Side-chain swaps in a nanobody directed at an AraC family transcriptional regulator

The target, an AraC family transcriptional regulator, was represented by this sequence: MVRNVRAAEFETVPRAVVAVGNDYSAGFEVAPHKHRRGQLLYATCGVMLVGTAAGTWLVPPDQAVWIPPWTVHSMRSTGARLGTRNLFIEPGAIDGLPEDCRVVRITPLMRALVLEAVDLPLEYEADGRGGLIMNLLLHELRSLPVQPMNLPMPASGLLADLCHEFALAPDPHATIDDWCGRLAMSRRSFTRAFRTETGLSFAQWRQRACLFAAMPRLGRGEAVTSVALDLGYDSVAAFTTMFRRLLGDAPSRYFRQVADGHWPAAQA

The binder, a nanobody, began as: QLQLVESGGGLVQAGGSMRLSCAASRNIFFATMGWHRQAPGKQRELVAKIFSGETNYADSVKGRFTISRDNTKNTVYLQMNSLKVEDTAVYYCAAEAEFGARPYWGQGTQVTVSS

Backbone model:
């Protein structure tokens, strides 16, 4: 298995796919960067947050984020131990790869292919077993089920600025009327624009912003009570209800399961 | 809304040390945090910034200043050692969203280095 090696060390490998396994201690983070190859970033244990200009993605075990070629992205573990398996894929290696970032569920077949791929030589036999594994993996990548757990961001303008500001310090009680005032928009125009730009209602987006702000603190073991109150929730119960609705389990059970590498059946 | 509050400034003798703090009102997970300064009659300049564990420093402060971050306290620090009169300025804390267009500023704290 190739372990703990940077993407720059693979840039000249003469193969369509480079597979890398990494295992990190708590607190691993990567500053924004980009590279030629598209990347499938798969979490085998732990939880990570991946950021781009288009938004932030939550990636628990049994899920992966697809990052298109030349897309500036960052990564941060939530303070827990993090295991990753990465595919670095040449542009044009196969038709039909997504042009946008997305989180996908890793099927049992795809998991087996990725785990096998990281044990292949960097210059695997293109006409042999290694080549067949990598080709099947590319075909499977195109058809993985999409998991819509992200915090999308508008592309530009004052709405994008407000969304970025809000995500830095979210407030679960923020109102449409306050945002309408800041944007000089009617409520109807705001609601339409917000859904067009983000795909979510303001209330749905606000909840995800609060969840994403909580994840690093919870992941490093801070008390749910402290995190919920610091974010501005009226009670731990209100926070826990939001958390369970979005991630399927109460916070303590969720983080226990991701630390073990198990992922509860998340609902979109 | 995000609020940044600087503290720790004051008067110090040349060659001395001082530690500035910047408390954020909420946890800023994906922010690049930084310190800038503005001396009288000059433009505001970057002093130091930190994202995760990666730090950058202006050449004029390398080896003397250290930026650090305590995520449990939502606080960023600037440890300033071997202070010079030229370090006299108002020091501003800044938070930049990773992919946002502009920084968010604190009110600033005065640092005065006497000879």

Residues are numbered sequentially along each chain, not by an antibody scheme. The starting site combined helices, strands and loops of the target. The binder's CDR1 lay against target Leu49, Arg76, Pro216 and Arg217, its CDR2 against target Glu29, Ala31 and Pro32, and its CDR3 between target Pro32 and His164. All structures and effects described came from a prediction model, and real binding may differ. Each round was compared with the parent, the best design up to that point.

1. With Arg26His and Phe29Tyr, predicted binding was on par with that of the parent, which was retained. Binder Arg26 had hydrogen-bonded to the backbone of target Pro170, Asp230 and Leu231, and binder Phe29 had rested on target Pro216. The variant could not be placed reliably, so the contacts did not explain the tie.

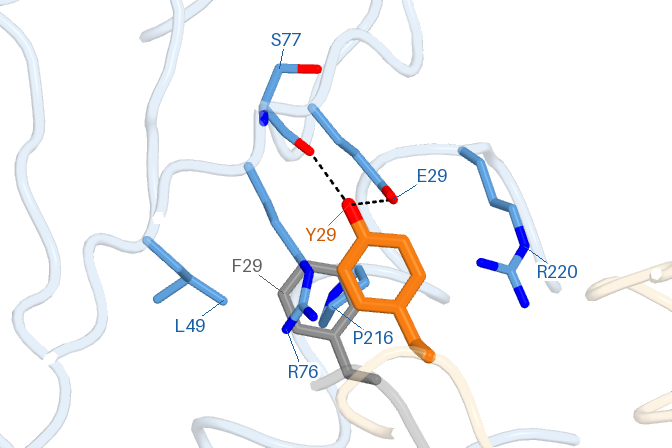
Phe29Tyr is shown with the old side chain gray, the new one orange and target residues, including Arg76 and Pro216, blue. Each close-up shows one of several predicted models, with close polar atoms joined by dashes; a bond that most other predictions lack is treated as absent in the text.

2. The Phe30Tyr swap compromised predicted affinity and was dropped. Binder Phe30 had lain against target Leu49. The added hydroxyl may have been poorly suited to that nonpolar contact, although the variant's placement was uncertain.

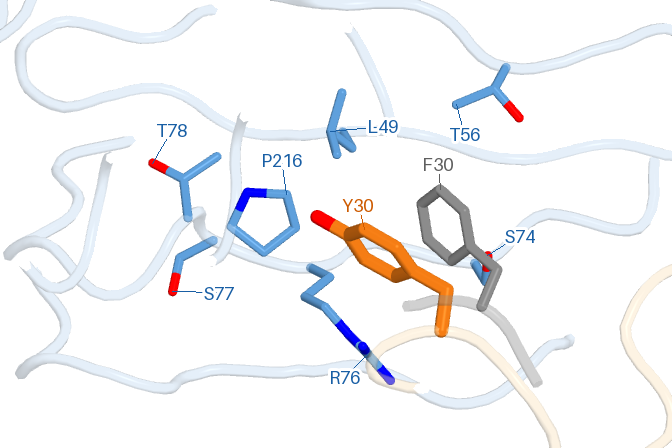
Phe30Tyr is overlaid on the parent's pose near target Leu49, Arg76 and Pro216.

3. Given Gly100Asn and Ala101Arg, the binder was expected to bind worse, and neither swap was kept. The original residues had only grazed target His164 and Asp161, respectively. Without a dependable model of the complex, the cause remained unclear.

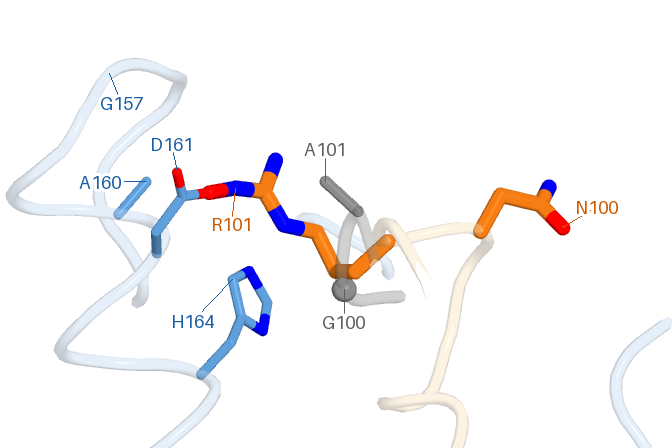
Gly100Asn and Ala101Arg appear with target Asp161 and His164.

4. Phe99Arg weakened predicted binding and was set aside. The binder's ring had nestled among target Pro32, Gly51, Thr52, Ala53 and Val72. Arginine's position was unresolved, but a charge probably suited this largely nonpolar patch poorly.

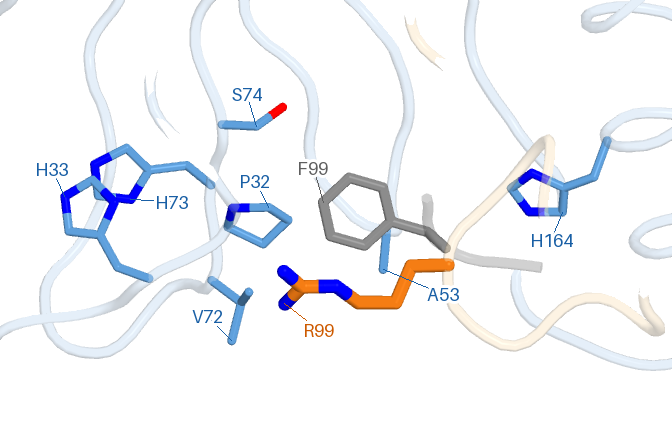
Phe99Arg is overlaid on the parent's pose near target Pro32, Ala53 and Val72.

5. For Phe29Ala with Ala101Pro, computed binding was stronger, and this variant became the parent. Binder residue 29 exchanged its contacts with target Arg76 and Pro216 for packing against Ala213 and a backbone-to-backbone hydrogen bond with Leu168. Binder Pro101 settled against target Asp161 and His164. The smaller alanine may have let CDR1 reseat while proline stiffened CDR3, but their contributions were not separable.

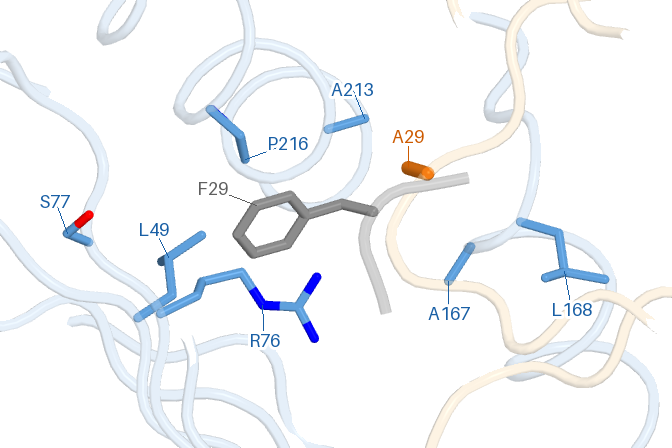
Phe29Ala appears with target Arg76, Leu168, Ala213 and Pro216.

6. The Phe30Val and Glu54Asp swaps boosted predicted affinity and were carried forward. The pose shifted, and binder residue 30 left target Leu49, Arg76, Phe212, Ala213 and Pro216 for Asp230 and Leu231. Whereas binder Glu54 had merely brushed target Ala31, Asp54 formed a salt bridge with target Arg220. The charge pair, the compact valine or both could have favored the new seating.

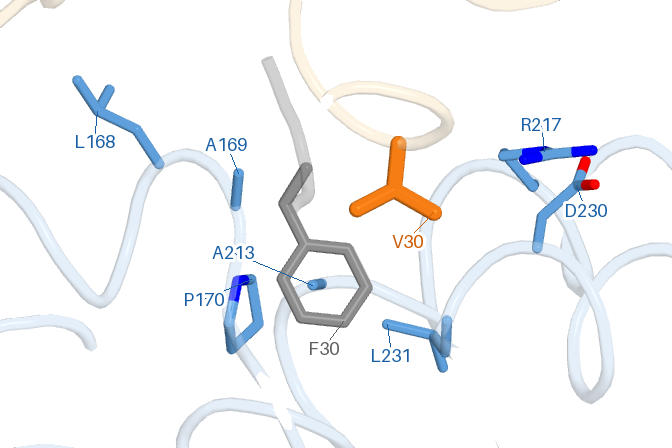
Phe30Val appears near target Asp230 and Leu231, with the old binder overlaid on the new pose.

7. With Ala95Met and Phe99Gln, the binder was predicted to bind far worse, so the parent stood. Binder Ala95 had scarcely reached target Leu168, while binder Phe99 had packed broadly, including against target Pro32, Ala53 and Val72. No trustworthy pose emerged. Loss of the ring was a plausible cause, as in round 4, though methionine's bulk may have contributed.

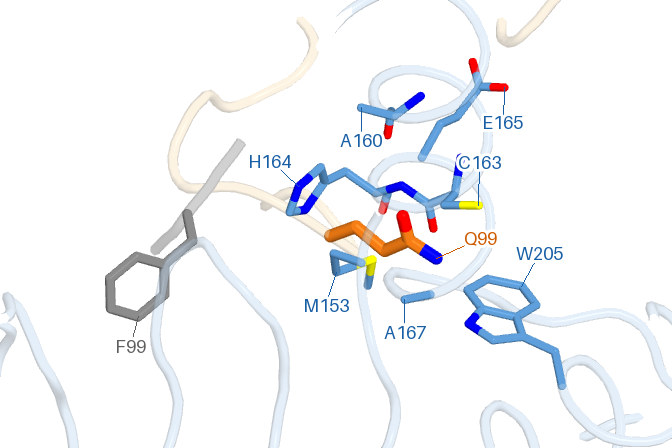
Phe99Gln is overlaid on the parent's pose, with target Met153, His164 and Trp205 drawn.

8. Arg26Tyr with Asn27Ser greatly weakened modelled binding and was discarded. Binder Arg26 and Asn27 had hydrogen-bonded to the backbone of target Ala169 and Asp230, respectively. A rigid ring and a shorter serine might have failed to reproduce those bonds, but the variant's geometry was too uncertain to tell.

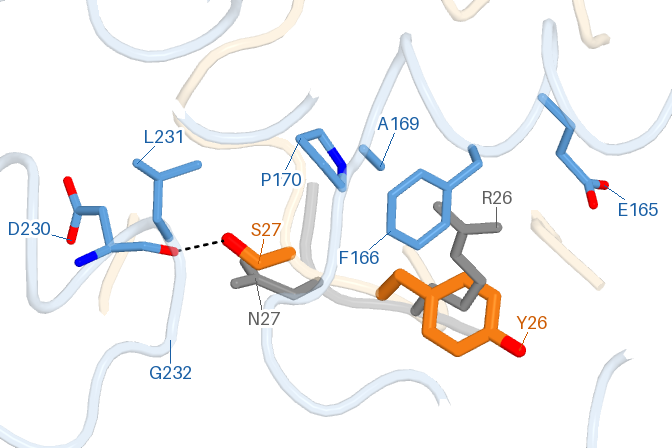
Arg26Tyr and Asn27Ser appear with target Ala169, Pro170 and Asp230.

9. The Ile28Val variant had stronger predicted binding than the parent and replaced it. Both side chains only skimmed target Ala169, with valine also near Leu168. Binder Val30 traded target Asp230 for Pro170, and binder Pro101 lost its packing against target Asp161. Direct contacts did not explain the gain, which may have reflected a small adjustment of CDR1.

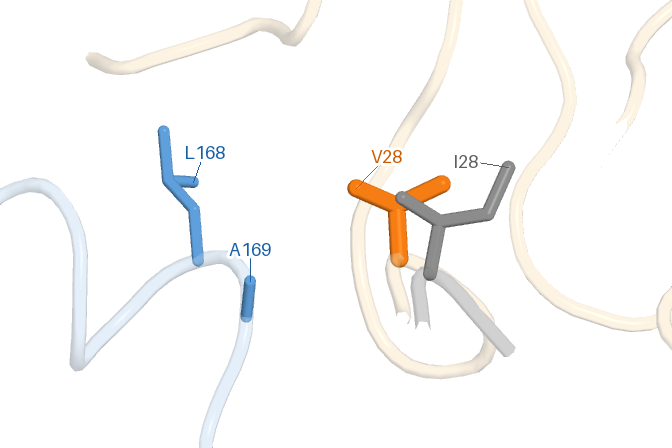
Ile28Val appears beside target Leu168 and Ala169.

10. The Asp54Trp and Arg102His swaps severely compromised predicted affinity and were not kept. Binder residue 54 lost its salt bridge to target Arg220 and lay instead against Ala26 and Gly27, while binder Ala29 and Val30 lost contact with target Asp230 and Leu231. Binder residue 102 had no stable partner in either form, making the tryptophan the likelier, though unproven, cause.

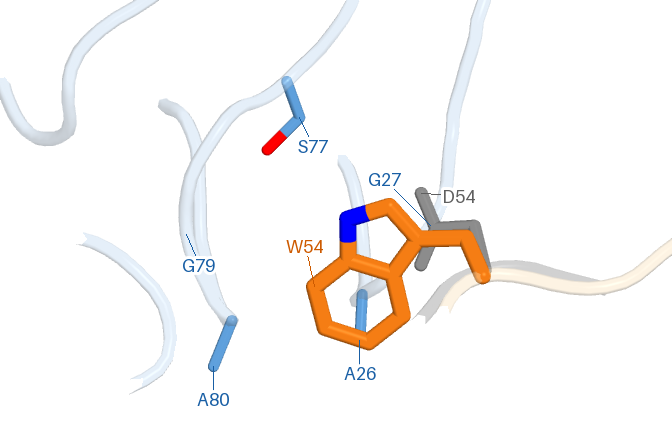
Asp54Trp appears near target Ala26 and Gly27, with the old binder overlaid on the new pose.

11. Given Glu98Tyr and Gly100Phe, the binder was expected to bind better, and both swaps were adopted. Binder Glu98 had contacted target Pro32 and Ser74. In a shifted pose, Tyr98 packed against target Leu49, Arg76 and Pro216, hydrogen-bonding to the backbone of Ser77 and, through its own backbone, to Arg76. Binder Phe100 covered target Met153 and His164, where glycine had offered little. Binder Glu96 gained a salt bridge to target Arg76, and binder Phe99 left target Pro32 and Gly51. Either new ring could have helped by burying nonpolar surface.

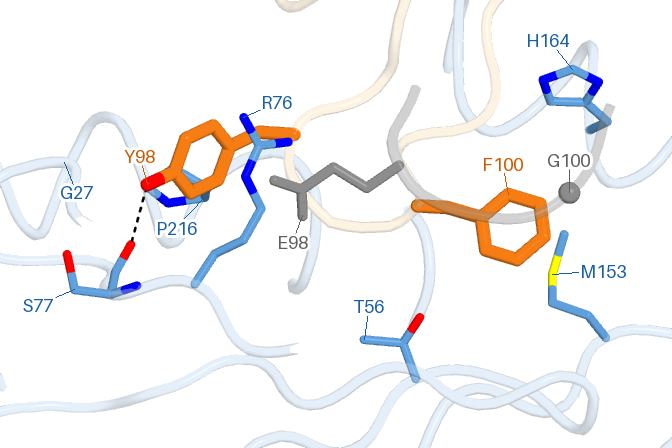
Glu98Tyr and Gly100Phe appear near target Arg76, Met153 and His164, with the old binder overlaid on the new pose.

12. Phe51Tyr with Ala97Phe sharply weakened predicted binding and was rejected. Binder Phe51 had leaned on target Pro216, Arg217 and Arg220, and binder Ala97 on target Ala167. Enlarging residues that were already in contact may have crowded the interface, although no reliable structure was available to show it.

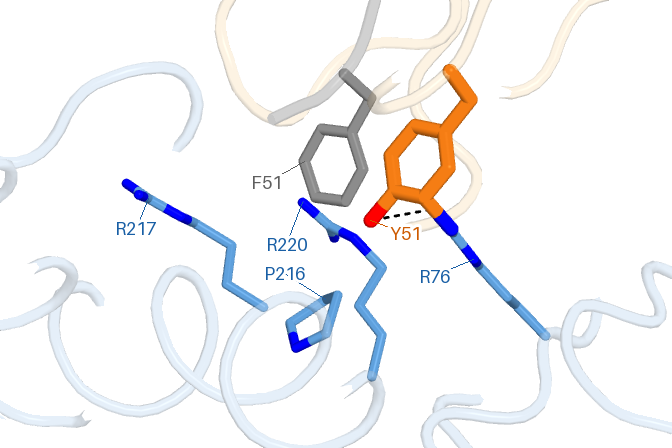
Phe51Tyr appears with target Pro216, Arg217 and Arg220.

13. For Tyr98Met with Pro103Lys, computed binding was weaker than that of the parent, which remained in place. Binder Met98 still met target Arg76 and Pro216 but lacked tyrosine's contacts with Leu49 and Ser77. Binder Pro103 had been marginal at target His164, and lysine found no steady partner. Binder Arg102 also lost its backbone hydrogen bond to that histidine. Reduced packing and a looser loop were both plausible causes.

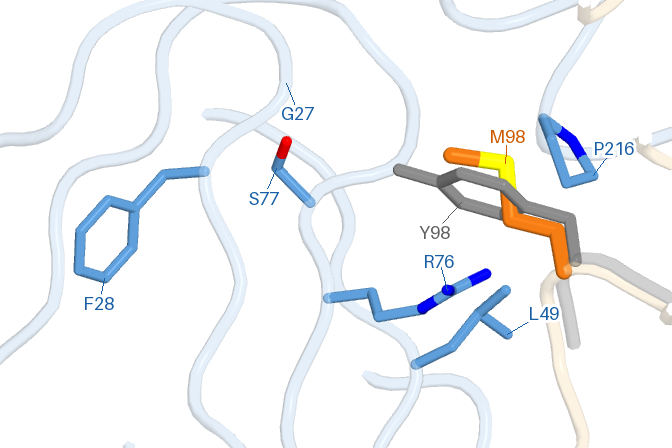
Tyr98Met appears with target Leu49, Arg76, Ser77 and Pro216.

14. The Val30Gln and Pro101Ile swaps reduced predicted affinity and were dropped. Binder Gln30 hydrogen-bonded to target Arg217 and still touched Leu231, but gave up valine's packing against Pro170 and Asp230. Binder Ile101, like proline, lay against target Arg76. Binder Ser52 and Asp54 lost packing against target Arg217 and Arg220, suggesting that the disturbance extended to CDR2.

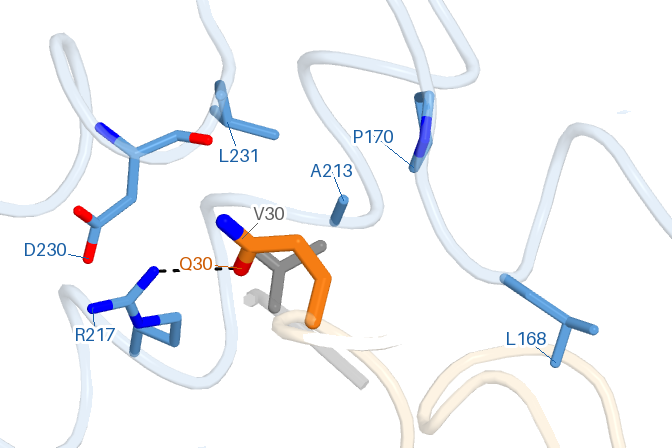
Val30Gln appears with target Pro170, Arg217, Asp230 and Leu231.

15. With Phe51Gln and Pro101Asp, the binder was expected to bind far worse, and the parent was kept. Binder Gln51 hardly reached target Pro216 and Arg220, where the ring had packed. Binder Asp101 turned proline's contact with target Arg76 into a salt bridge, which apparently could not offset lost aromatic packing or lost loop rigidity.

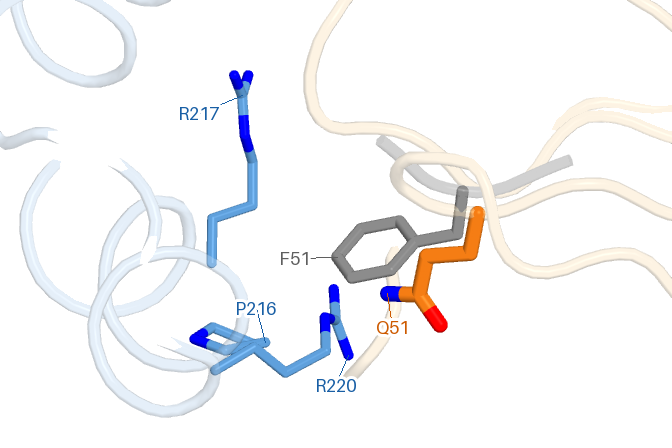
Phe51Gln appears with target Pro216, Arg217 and Arg220.

16. Arg102Glu had essentially no effect on predicted binding and was not adopted. Both binder residues lay against target His164 and hydrogen-bonded to it through their backbone, which probably explained why reversing the charge was tolerated. Binder Pro101 lost its packing against target Arg76 at no evident cost.

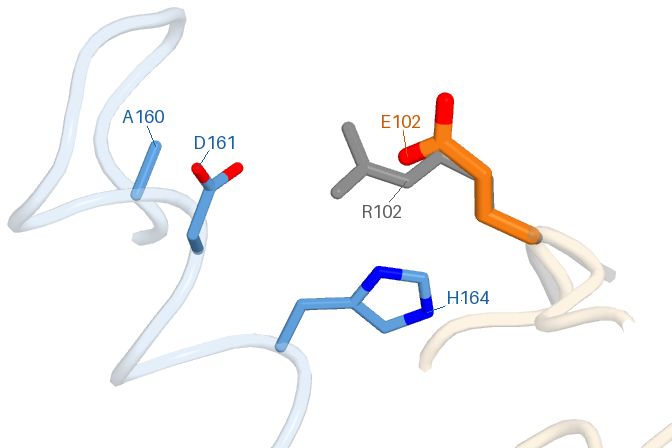
Arg102Glu appears with target Asp161 and His164.

The best design overall came from round 11 and carried Ile28Val, Phe29Ala, Phe30Val, Glu54Asp, Glu98Tyr, Gly100Phe and Ala101Pro. Its interface was modelled with confidence, and its predicted binding was far better than that of the starting design.

Its sequence was: QLQLVESGGGLVQAGGSMRLSCAASRNVAVATMGWHRQAPGKQRELVAKIFSGDTNYADSVKGRFTISRDNTKNTVYLQMNSLKVEDTAVYYCAAEAYFFPRPYWGQGTQVTVSS

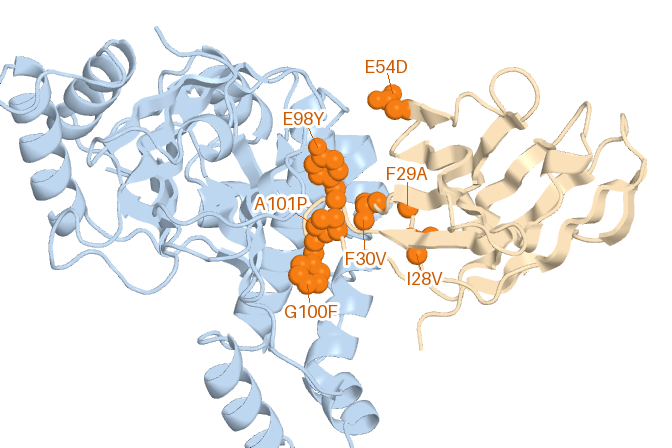
The whole final complex is shown with the target pale blue, the binder pale orange and the side chains that differ from the start as orange spheres.

Against this target, the predictions favored an aromatic CDR3, with Tyr98 against target Leu49, Arg76 and Pro216, Phe99 among target Leu49, Leu151, Ala167, Phe212 and Ala213, and Phe100 on target Met153 and His164. CDR2 supplied another ring, Phe51, against target Pro216, Arg217 and Arg220. Around this core, the binder's acidic Asp54 and Glu96 paired with target Arg220 and Arg76. The predictions also favored small nonpolar side chains at binder positions 28 to 30, proline at 101 and retention of Arg26 and Asn27, while position 102 accepted either charge.

They disfavored polar replacements at binder positions 30, 51 and 99, loss of the ring at 98, and bulky residues at 54, 95 or 97. Most of these preferences rested on paired swaps and remained tentative, since only Ile28Val, Phe30Tyr, Phe99Arg and Arg102Glu were assessed alone.